Side-chain preferences of an antibody Fv against a Bacillaceae universal stress protein

A histidine, sitting on a loop just past the end of a strand, is the landmark of this site on a universal stress protein from Bacillaceae. All the structures and binding outcomes below come from computation, and none has been measured.

Target sequence: MFKRILLASDGSEHAAKATEKAVQLAQLTENSFIQVIYAVEGDSRLKSLSRDEERESRIHTTDEILKQGNVEYEITFMHGDAAKTVIQFANQNSFDLVVIGSRGLNPVKGMLLGSVSSKIAQQVTIPVLIVK

Starting Fv: VH: EVQLVESGGGLVQPGGSLRLSCAASGFKIRRYEMHWVRQAPGKGLEWVGLIYPVVGLAIYDPKFQDRATISADNSKNTAYLQMNSLRAEDTAVYYCARFFFSPFDYWGQGTLVTVSS VL: DIQMTQSPSSLSASVGDRVTITCRASRDIYNELNWYQQKPGKAPKVLIYYADNLEEGVPSRFSGSGSGTDYTLTISSLQPEDFATYYCLQYSSYPFTFGQGTKVEIK

The predicted pose of the binder on its target:
Amino acid sequence: MFKRILLASDGSEHAAKATEKAVQLAQLTENSFIQVIYAVEGDSRLKSLSRDEERESRIHTTDEILKQGNVEYEITFMHGDAAKTVIQFANQNSFDLVVIGSRGLNPVKGMLLGSVSSKIAQQVTIPVLIVK
Amino acid sequence: EVQLVESGGGLVQPGGSLRLSCAASGFKIRRYEMHWVRQAPGKGLEWVGLIYPVVGLAIYDPKFQDRATISADNSKNTAYLQMNSLRAEDTAVYYCARFFFSPFDYWGQGTLVTVSS
Amino acid sequence: DIQMTQSPSSLSASVGDRVTITCRASRDIYNELNWYQQKPGKAPKVLIYYADNLEEGVPSRFSGSGSGTDYTLTISSLQPEDFATYYCLQYSSYPFTFGQGTKVEIK
């Protein structure tokens, strides 16, 4: 089934739904693993908190969902080009699935997908699950 | 107990090459961005580039892109800066630094590269 | 590339003086600017992050302000340990760019 899942998260509500779905899919297979790419740049609350509070509170929702799902995972933090990183990682490694939300924190009215989600869907060469 | 230690600096002839190392302890580099910043003696700070060690993706200041390679070995928890075609103006202290939510929460102490004939 | 114009390049001041250092970006950087202090032979140390947030452990005499393209570091009452070189850094877009620095010297 899906044994190695790549999850992109920016801490948004859409990302939380994507995380829940990734956990559900990972639970269907023994010894599954979720690699998370966590984009830190997209949330103005993150930019204004102290570093100590930031380190402990920033990933709370994503990390809590993964912990409660009792799945193997690792979270990597990044500032910058999340789409390029996710695309390169998915296409150069042995992942079975990419899971992403349809939109980030600042959705564009009238758009079906955010710019990051659209780029990932176009350029990733393995299955992509977009969670609404 | 986060620590970054640069090494590999020294005297190099013009046109030569050098590989700098940034050994990290107290955290896994694959979970963060690792950056390189340099400073020529008596001069200001200059950003060289970064790596996302989890995927091996590097981003450079265009000034260095033809001559610099940033890489990482996650099993050694070490980032690298390779500089080729060195010139006198590349003489500098080279720092590595960790990016988390803003630049930079941890810096190494730097390693000096001197390019002289 | 975003150019950062920092001024002054140097200044002389006495203990107790109010010191103001400015950085101007060539375009909007959306408060993605940090201020650093550097003493000779040492790595830079962050003072202010995201334009106006004081780093933990940094004395309250340091403050940052500004928005858009214009940003300011203020030292309200200069102390002997504040004689150093100060830099701004924008991280709004790659490449990251520093101001050229401001050397604060004792009068």

Numbering is sequential along each chain; binder residues are marked VH or VL, and unmarked ones belong to the target. That histidine is H79. In the starting model, CDR-H1 lies along the E74 to M78 strand, CDR-H2 reaches the helix bearing T85 and F89, and CDR-H3 faces the helical arginines R51, R55 and R58. Each candidate is built from and compared with the reference, meaning the best design so far.

1. VH E33Q with VH F104Y is predicted to bind far more weakly. In the reference, VH E33 in CDR-H1 rests against M78 and H79 and hydrogen bonds to the H79 backbone, while VH F104 in CDR-H3 only grazes R51. The candidate cannot be placed reliably, so it has no new contacts to read. Losing the carboxylate beside H79 is a plausible cause, but the two substitutions are not separated. The starting design remains the reference.

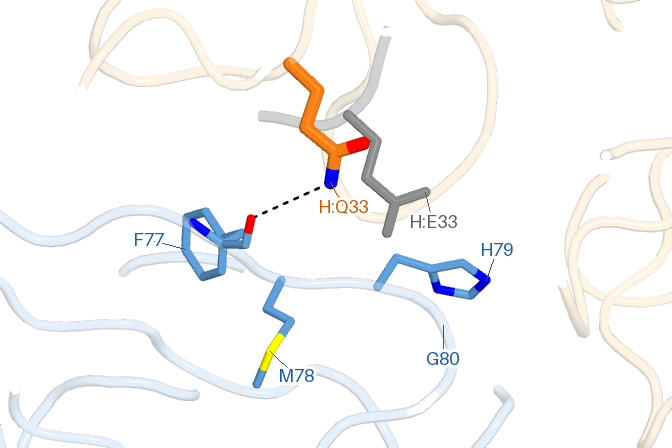
VH E33Q beside F77, M78, H79 and G80, with the old side chain gray, the new one orange and target residues blue. These views use one predicted model apiece and draw its polar contacts as dashes; a bond that most other predictions lack is treated as absent in the text.

2. VL Y94D comes out ahead in the prediction. The tyrosine in CDR-L3 hydrogen bonds to the backbone of H79, whereas the aspartate bonds to its side chain. VH E33 also gains a bond to that side chain, and the VH F100 backbone gains one to R55. Carboxylates are good acceptors for an imidazole NH, which probably explains the benefit. This candidate becomes the reference.

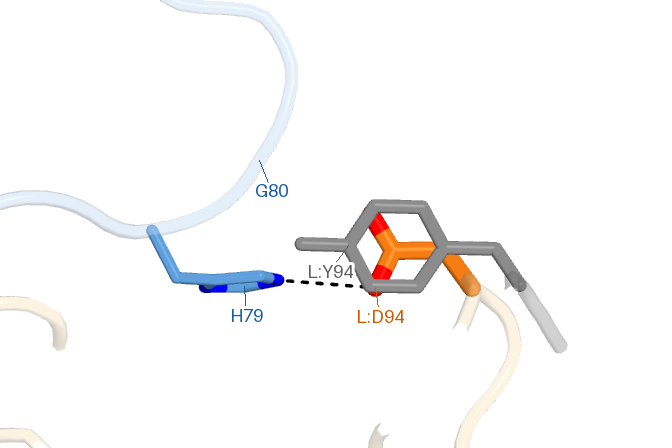
VL Y94D next to H79 and G80.

3. VH F101T with VH S102K underperforms badly in silico. In the reference CDR-H3, VH F101 nestles against V40, R55, R58 and I59, and VH S102 hydrogen bonds to R51. No trustworthy pose emerges for the candidate. Threonine offers much less nonpolar surface, and lysine brings positive charge toward a row of arginines, so either could be responsible. Neither is kept.

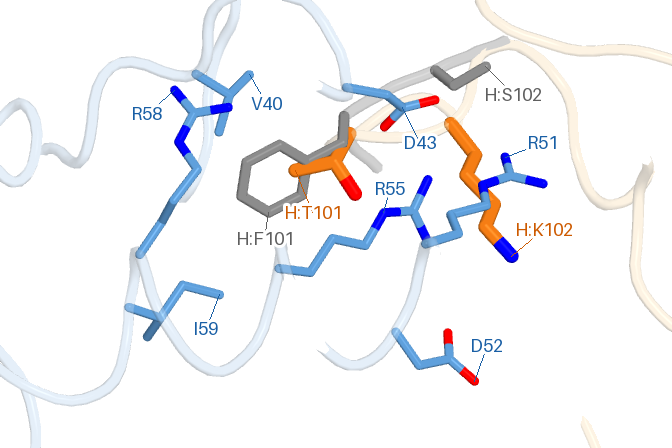
VH F101T and VH S102K laid onto the earlier design's pose, near V40, R51, R55, R58 and I59.

4. VH R31V with VH L57V is predicted to diminish binding sharply. In CDR-H1, VH V31 keeps the arginine's contact with E74 and its main-chain bond to F77, but loses the hydrogen bond to the I75 backbone. Neighbouring VH R30 loses its bonds to Q35 and T76. In CDR-H2, VH V57 retains the leucine's contact with Q88 and adds F89. Extra packing on the helix apparently cannot repay the bonds lost along the strands, and the pair is dropped.

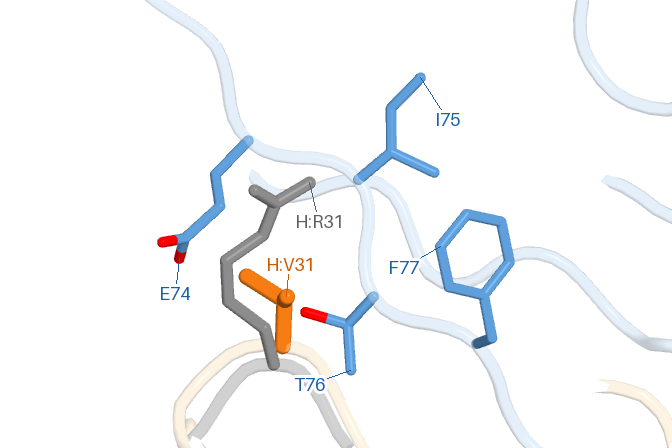
VH R31V along E74, I75, T76 and F77.

5. VH V55P with VL Y49D comes out far behind in the prediction. VH V55 in CDR-H2 touches T85 and F89, while proline reaches only F89. The framework residue VL Y49 leans on D43 and R51 and bonds to the R51 backbone; aspartate makes no lasting contact. The pose shifts, and VH R31 loses its bond to I75. Lost packing at either position could be the cause, and the reference is unchanged.

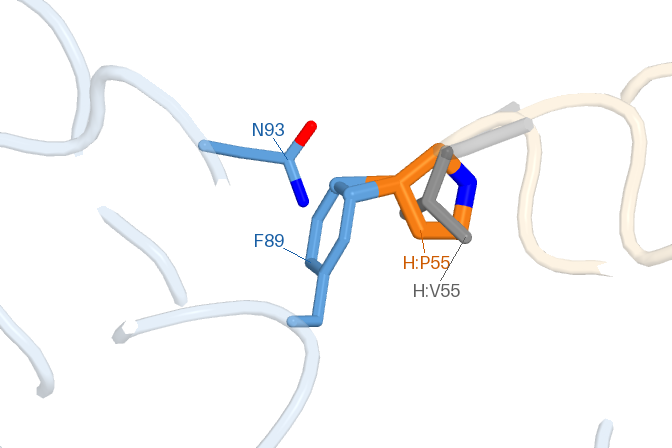
VH V55P near F89 and N93, with the old binder laid onto the new pose.

6. VH Y52N with VH F104Y outperforms the reference in silico. VH Y52 in CDR-H2 lies against M78 and bonds to the H79 backbone, whereas asparagine just brushes T76, F77 and M78. VH F104 has no stable contact in this reference, and the tyrosine only skims R51. The VH R31 backbone gains a bond to T76 as VH R30 loses one to Q35. These contacts do not really explain the gain. Both substitutions carry forward, and tolerance of VH F104Y here points toward VH E33Q as the problem in candidate 1.

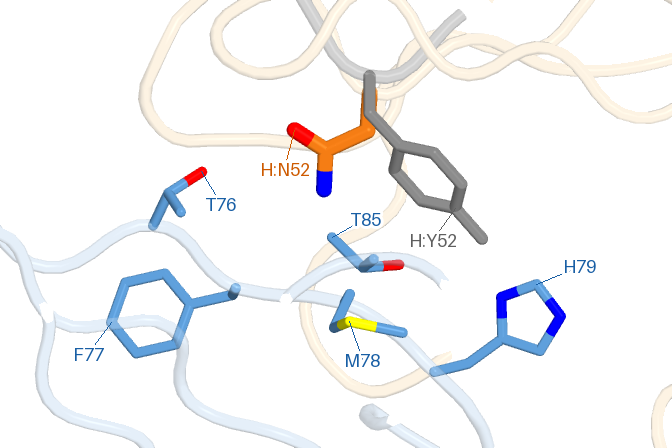
VH Y52N among T76, F77, M78, H79 and T85.

7. VH L50F with VH S102E is predicted to bind more tightly. In CDR-H2, the leucine hardly reaches H79, but phenylalanine sits against it. In CDR-H3, the serine's now glancing contacts with R51 and R55 become salt bridges from glutamate. VH N52 also picks up a hydrogen bond to T76. A ring against the histidine and an acid between arginines both make chemical sense, though neither can be credited alone. This is the new reference.

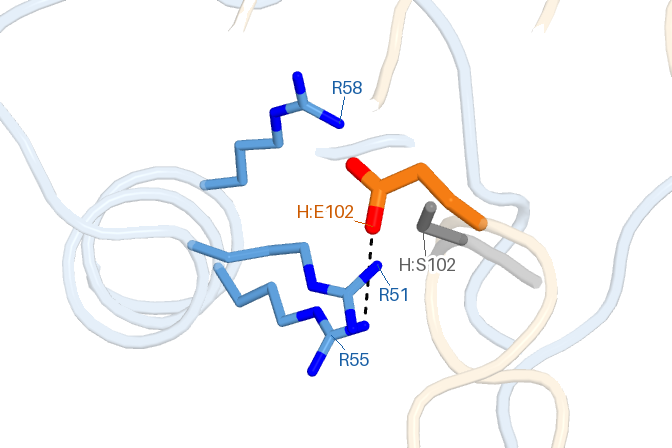
VH S102E with R51, R55 and R58.

8. VH E33D with VL F96W is predicted to diminish binding greatly. Aspartate keeps the glutamate's contact with M78 and its bond to the H79 backbone, but no longer rests on or bonds to the histidine side chain. In CDR-L3, tryptophan touches H79 as VL F96 does. VH R31 also loses its hold on E74, I75 and T76. The shorter acid may lack the necessary reach, although the bulkier ring could also disturb the fit. Both are discarded.

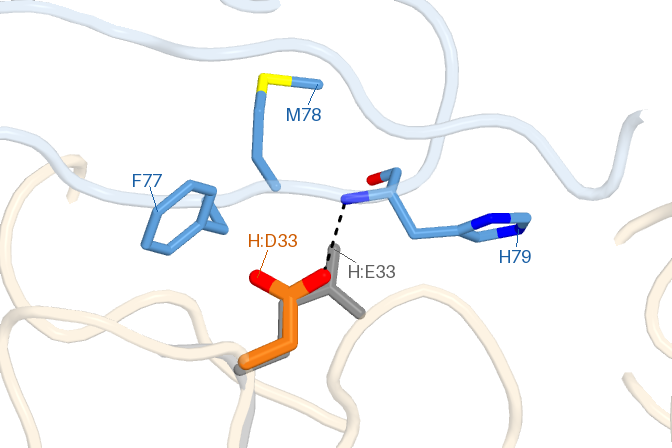
VH E33D beside F77, M78 and H79.

9. VH F100L underperforms by a wide margin in silico. This CDR-H3 phenylalanine spans R55, I59 and F77. Leucine preserves the backbone bond to R55 and the contacts with R55 and F77, but misses I59. VH R30 and VH R31 also stop packing against E74, and the bond to the I75 backbone disappears. The larger, flat ring probably fills the space between helix and strand and helps seat CDR-H1. Phenylalanine stays.

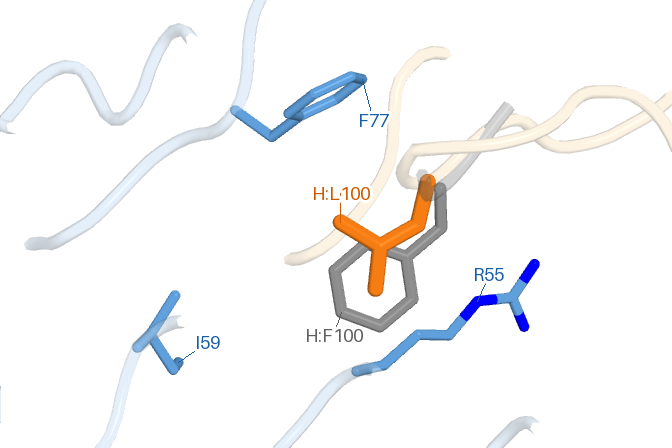
VH F100L with R55, I59 and F77.

10. VH F101Y with VL Y49D is predicted to bind much more weakly. VH F101 is surrounded by Y38, V40, R55, R58, I59 and F77, and tyrosine loses R58 and F77. VL D49 trades packing against R51 for a salt bridge to R55, while the pose shifts and VH R31 gives up strand contacts. A hydroxyl may be unwelcome in that partly nonpolar pocket, but VL Y49D also appears in candidate 5, so the blame is unresolved. The reference stands.

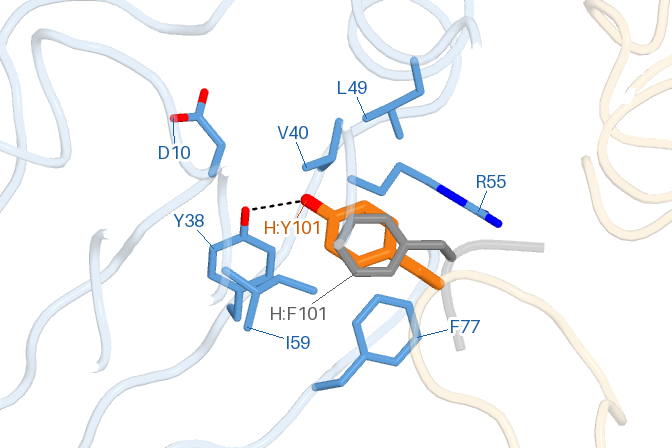
VH F101Y among Y38, V40, L49, R55, I59 and F77.

11. VH R31N comes out a long way behind in the prediction. The arginine lies against E74, bonds to the I75 backbone, and uses its own backbone to bond to T76 and the F77 main chain. Asparagine holds none of these steadily. The losses spread, with VH Y32 leaving F77 and VH V55 leaving T85. A short polar side chain seems unable to anchor the loop, so arginine is retained.

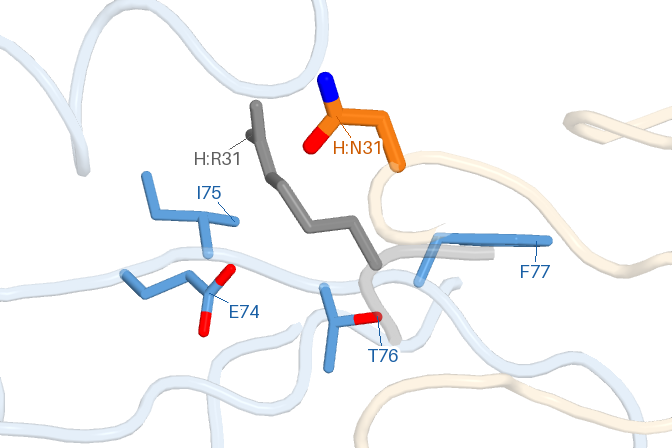
VH R31N along E74, I75, T76 and F77.

12. VH R30N with VL Y50L is predicted to diminish binding. Asparagine keeps the packing against E74 and the backbone bond to T76, but the arginine's salt bridge to E74 becomes a hydrogen bond. In CDR-L2, VL Y50 only grazes G42, D43 and R58, and leucine has no persistent contact. VH R31 again loses strand contacts. The missing charge pair is a reasonable suspect, though it is not isolated. Neither substitution carries forward.

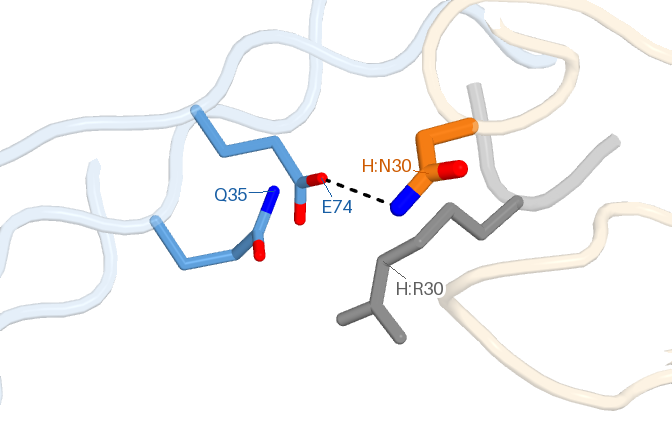
VH R30N near Q35 and E74.

13. VH R31V, this time alone, underperforms severely in silico. Where arginine engages the strand from E74 to F77, valine makes no stable contact. The pose moves, and VH R30, VH Y32 and VH V55 lose contacts with T76, F77 and T85 respectively. Taken with the asparagine result, this suggests that arginine's length and guanidinium group matter here. The reference is kept.

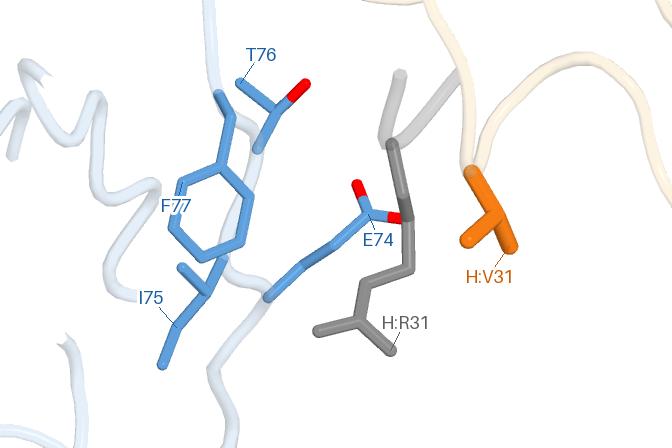
VH R31V with the strand residues E74 to F77.

14. VH R30S with VH R31N is predicted to bind far more weakly. Serine keeps the backbone bond to T76 but gives up the packing and salt bridge with E74. Asparagine merely brushes I75 and F77 in place of the arginine's hydrogen bonds. Further away, VH F101 loses I59 and VH E102 loses its bridge to R55. Since VH R31N alone is already very costly, the serine's share is unclear. Both are set aside.

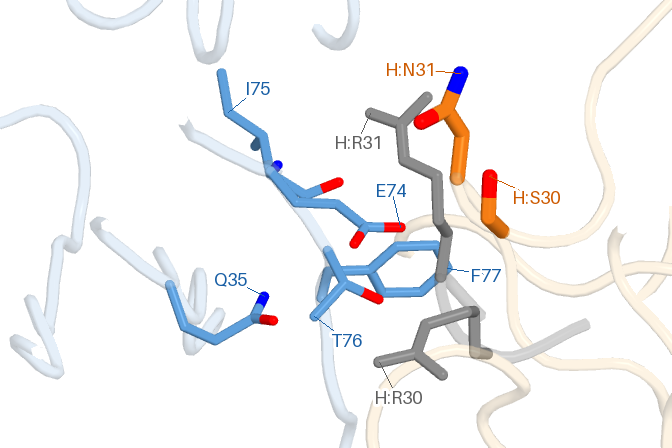
VH R30S and VH R31N near Q35, E74, I75, T76 and F77.

The best design overall is candidate 7, which carries VH L50F, VH Y52N, VH S102E, VH F104Y and VL Y94D. It is predicted to bind far more tightly than the starting Fv, and its interface is modelled with confidence.

Final Fv: VH: EVQLVESGGGLVQPGGSLRLSCAASGFKIRRYEMHWVRQAPGKGLEWVGFINPVVGLAIYDPKFQDRATISADNSKNTAYLQMNSLRAEDTAVYYCARFFFEPYDYWGQGTLVTVSS VL: DIQMTQSPSSLSASVGDRVTITCRASRDIYNELNWYQQKPGKAPKVLIYYADNLEEGVPSRFSGSGSGTDYTLTISSLQPEDFATYYCLQYSSDPFTFGQGTKVEIK

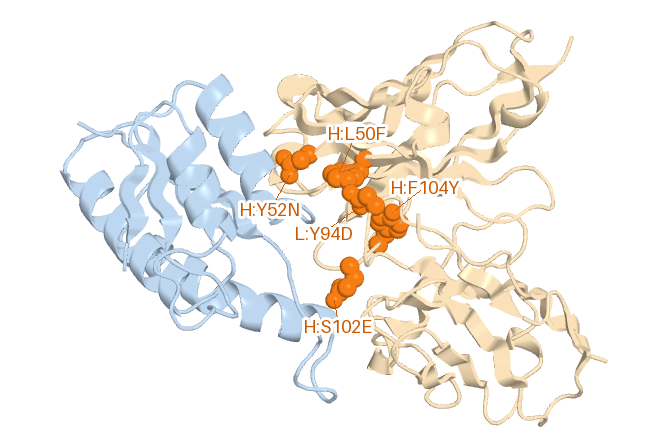
The whole final complex, with the target pale blue, the binder pale orange and the side chains that differ from the start as orange spheres.

Along the target's E74 to F77 stretch, the predictions favor the long arginine side chain of VH R31, which neither valine nor asparagine replaces. More tentatively, they favor VH R30 as a charge partner for E74. Around H79, they favor acids that reach the imidazole, namely VL D94 and probably VH E33, with the rings of VH F50, VH F99 and VL F96 alongside.

On the arginine-rich helix, the predictions favor aromatic packing with acids nearby. VH F100 and probably VH F101 are best left as phenylalanines against I59 and F77, while VH E102, VH D105 and VL E55 pair with R51 or R55. Only the preferences for VH R31, VH F100 and VL D94 rest on single substitutions; the others are inferred from pairs or from contacts.

The predictions argue against shortening the CDR-H1 arginines or VH E33, shrinking VH F100 or VH F101, and aiming a lysine at the basic helix. An acid near those arginines is no guarantee either, since both candidates with VL Y49D shift pose and come out far behind in the prediction.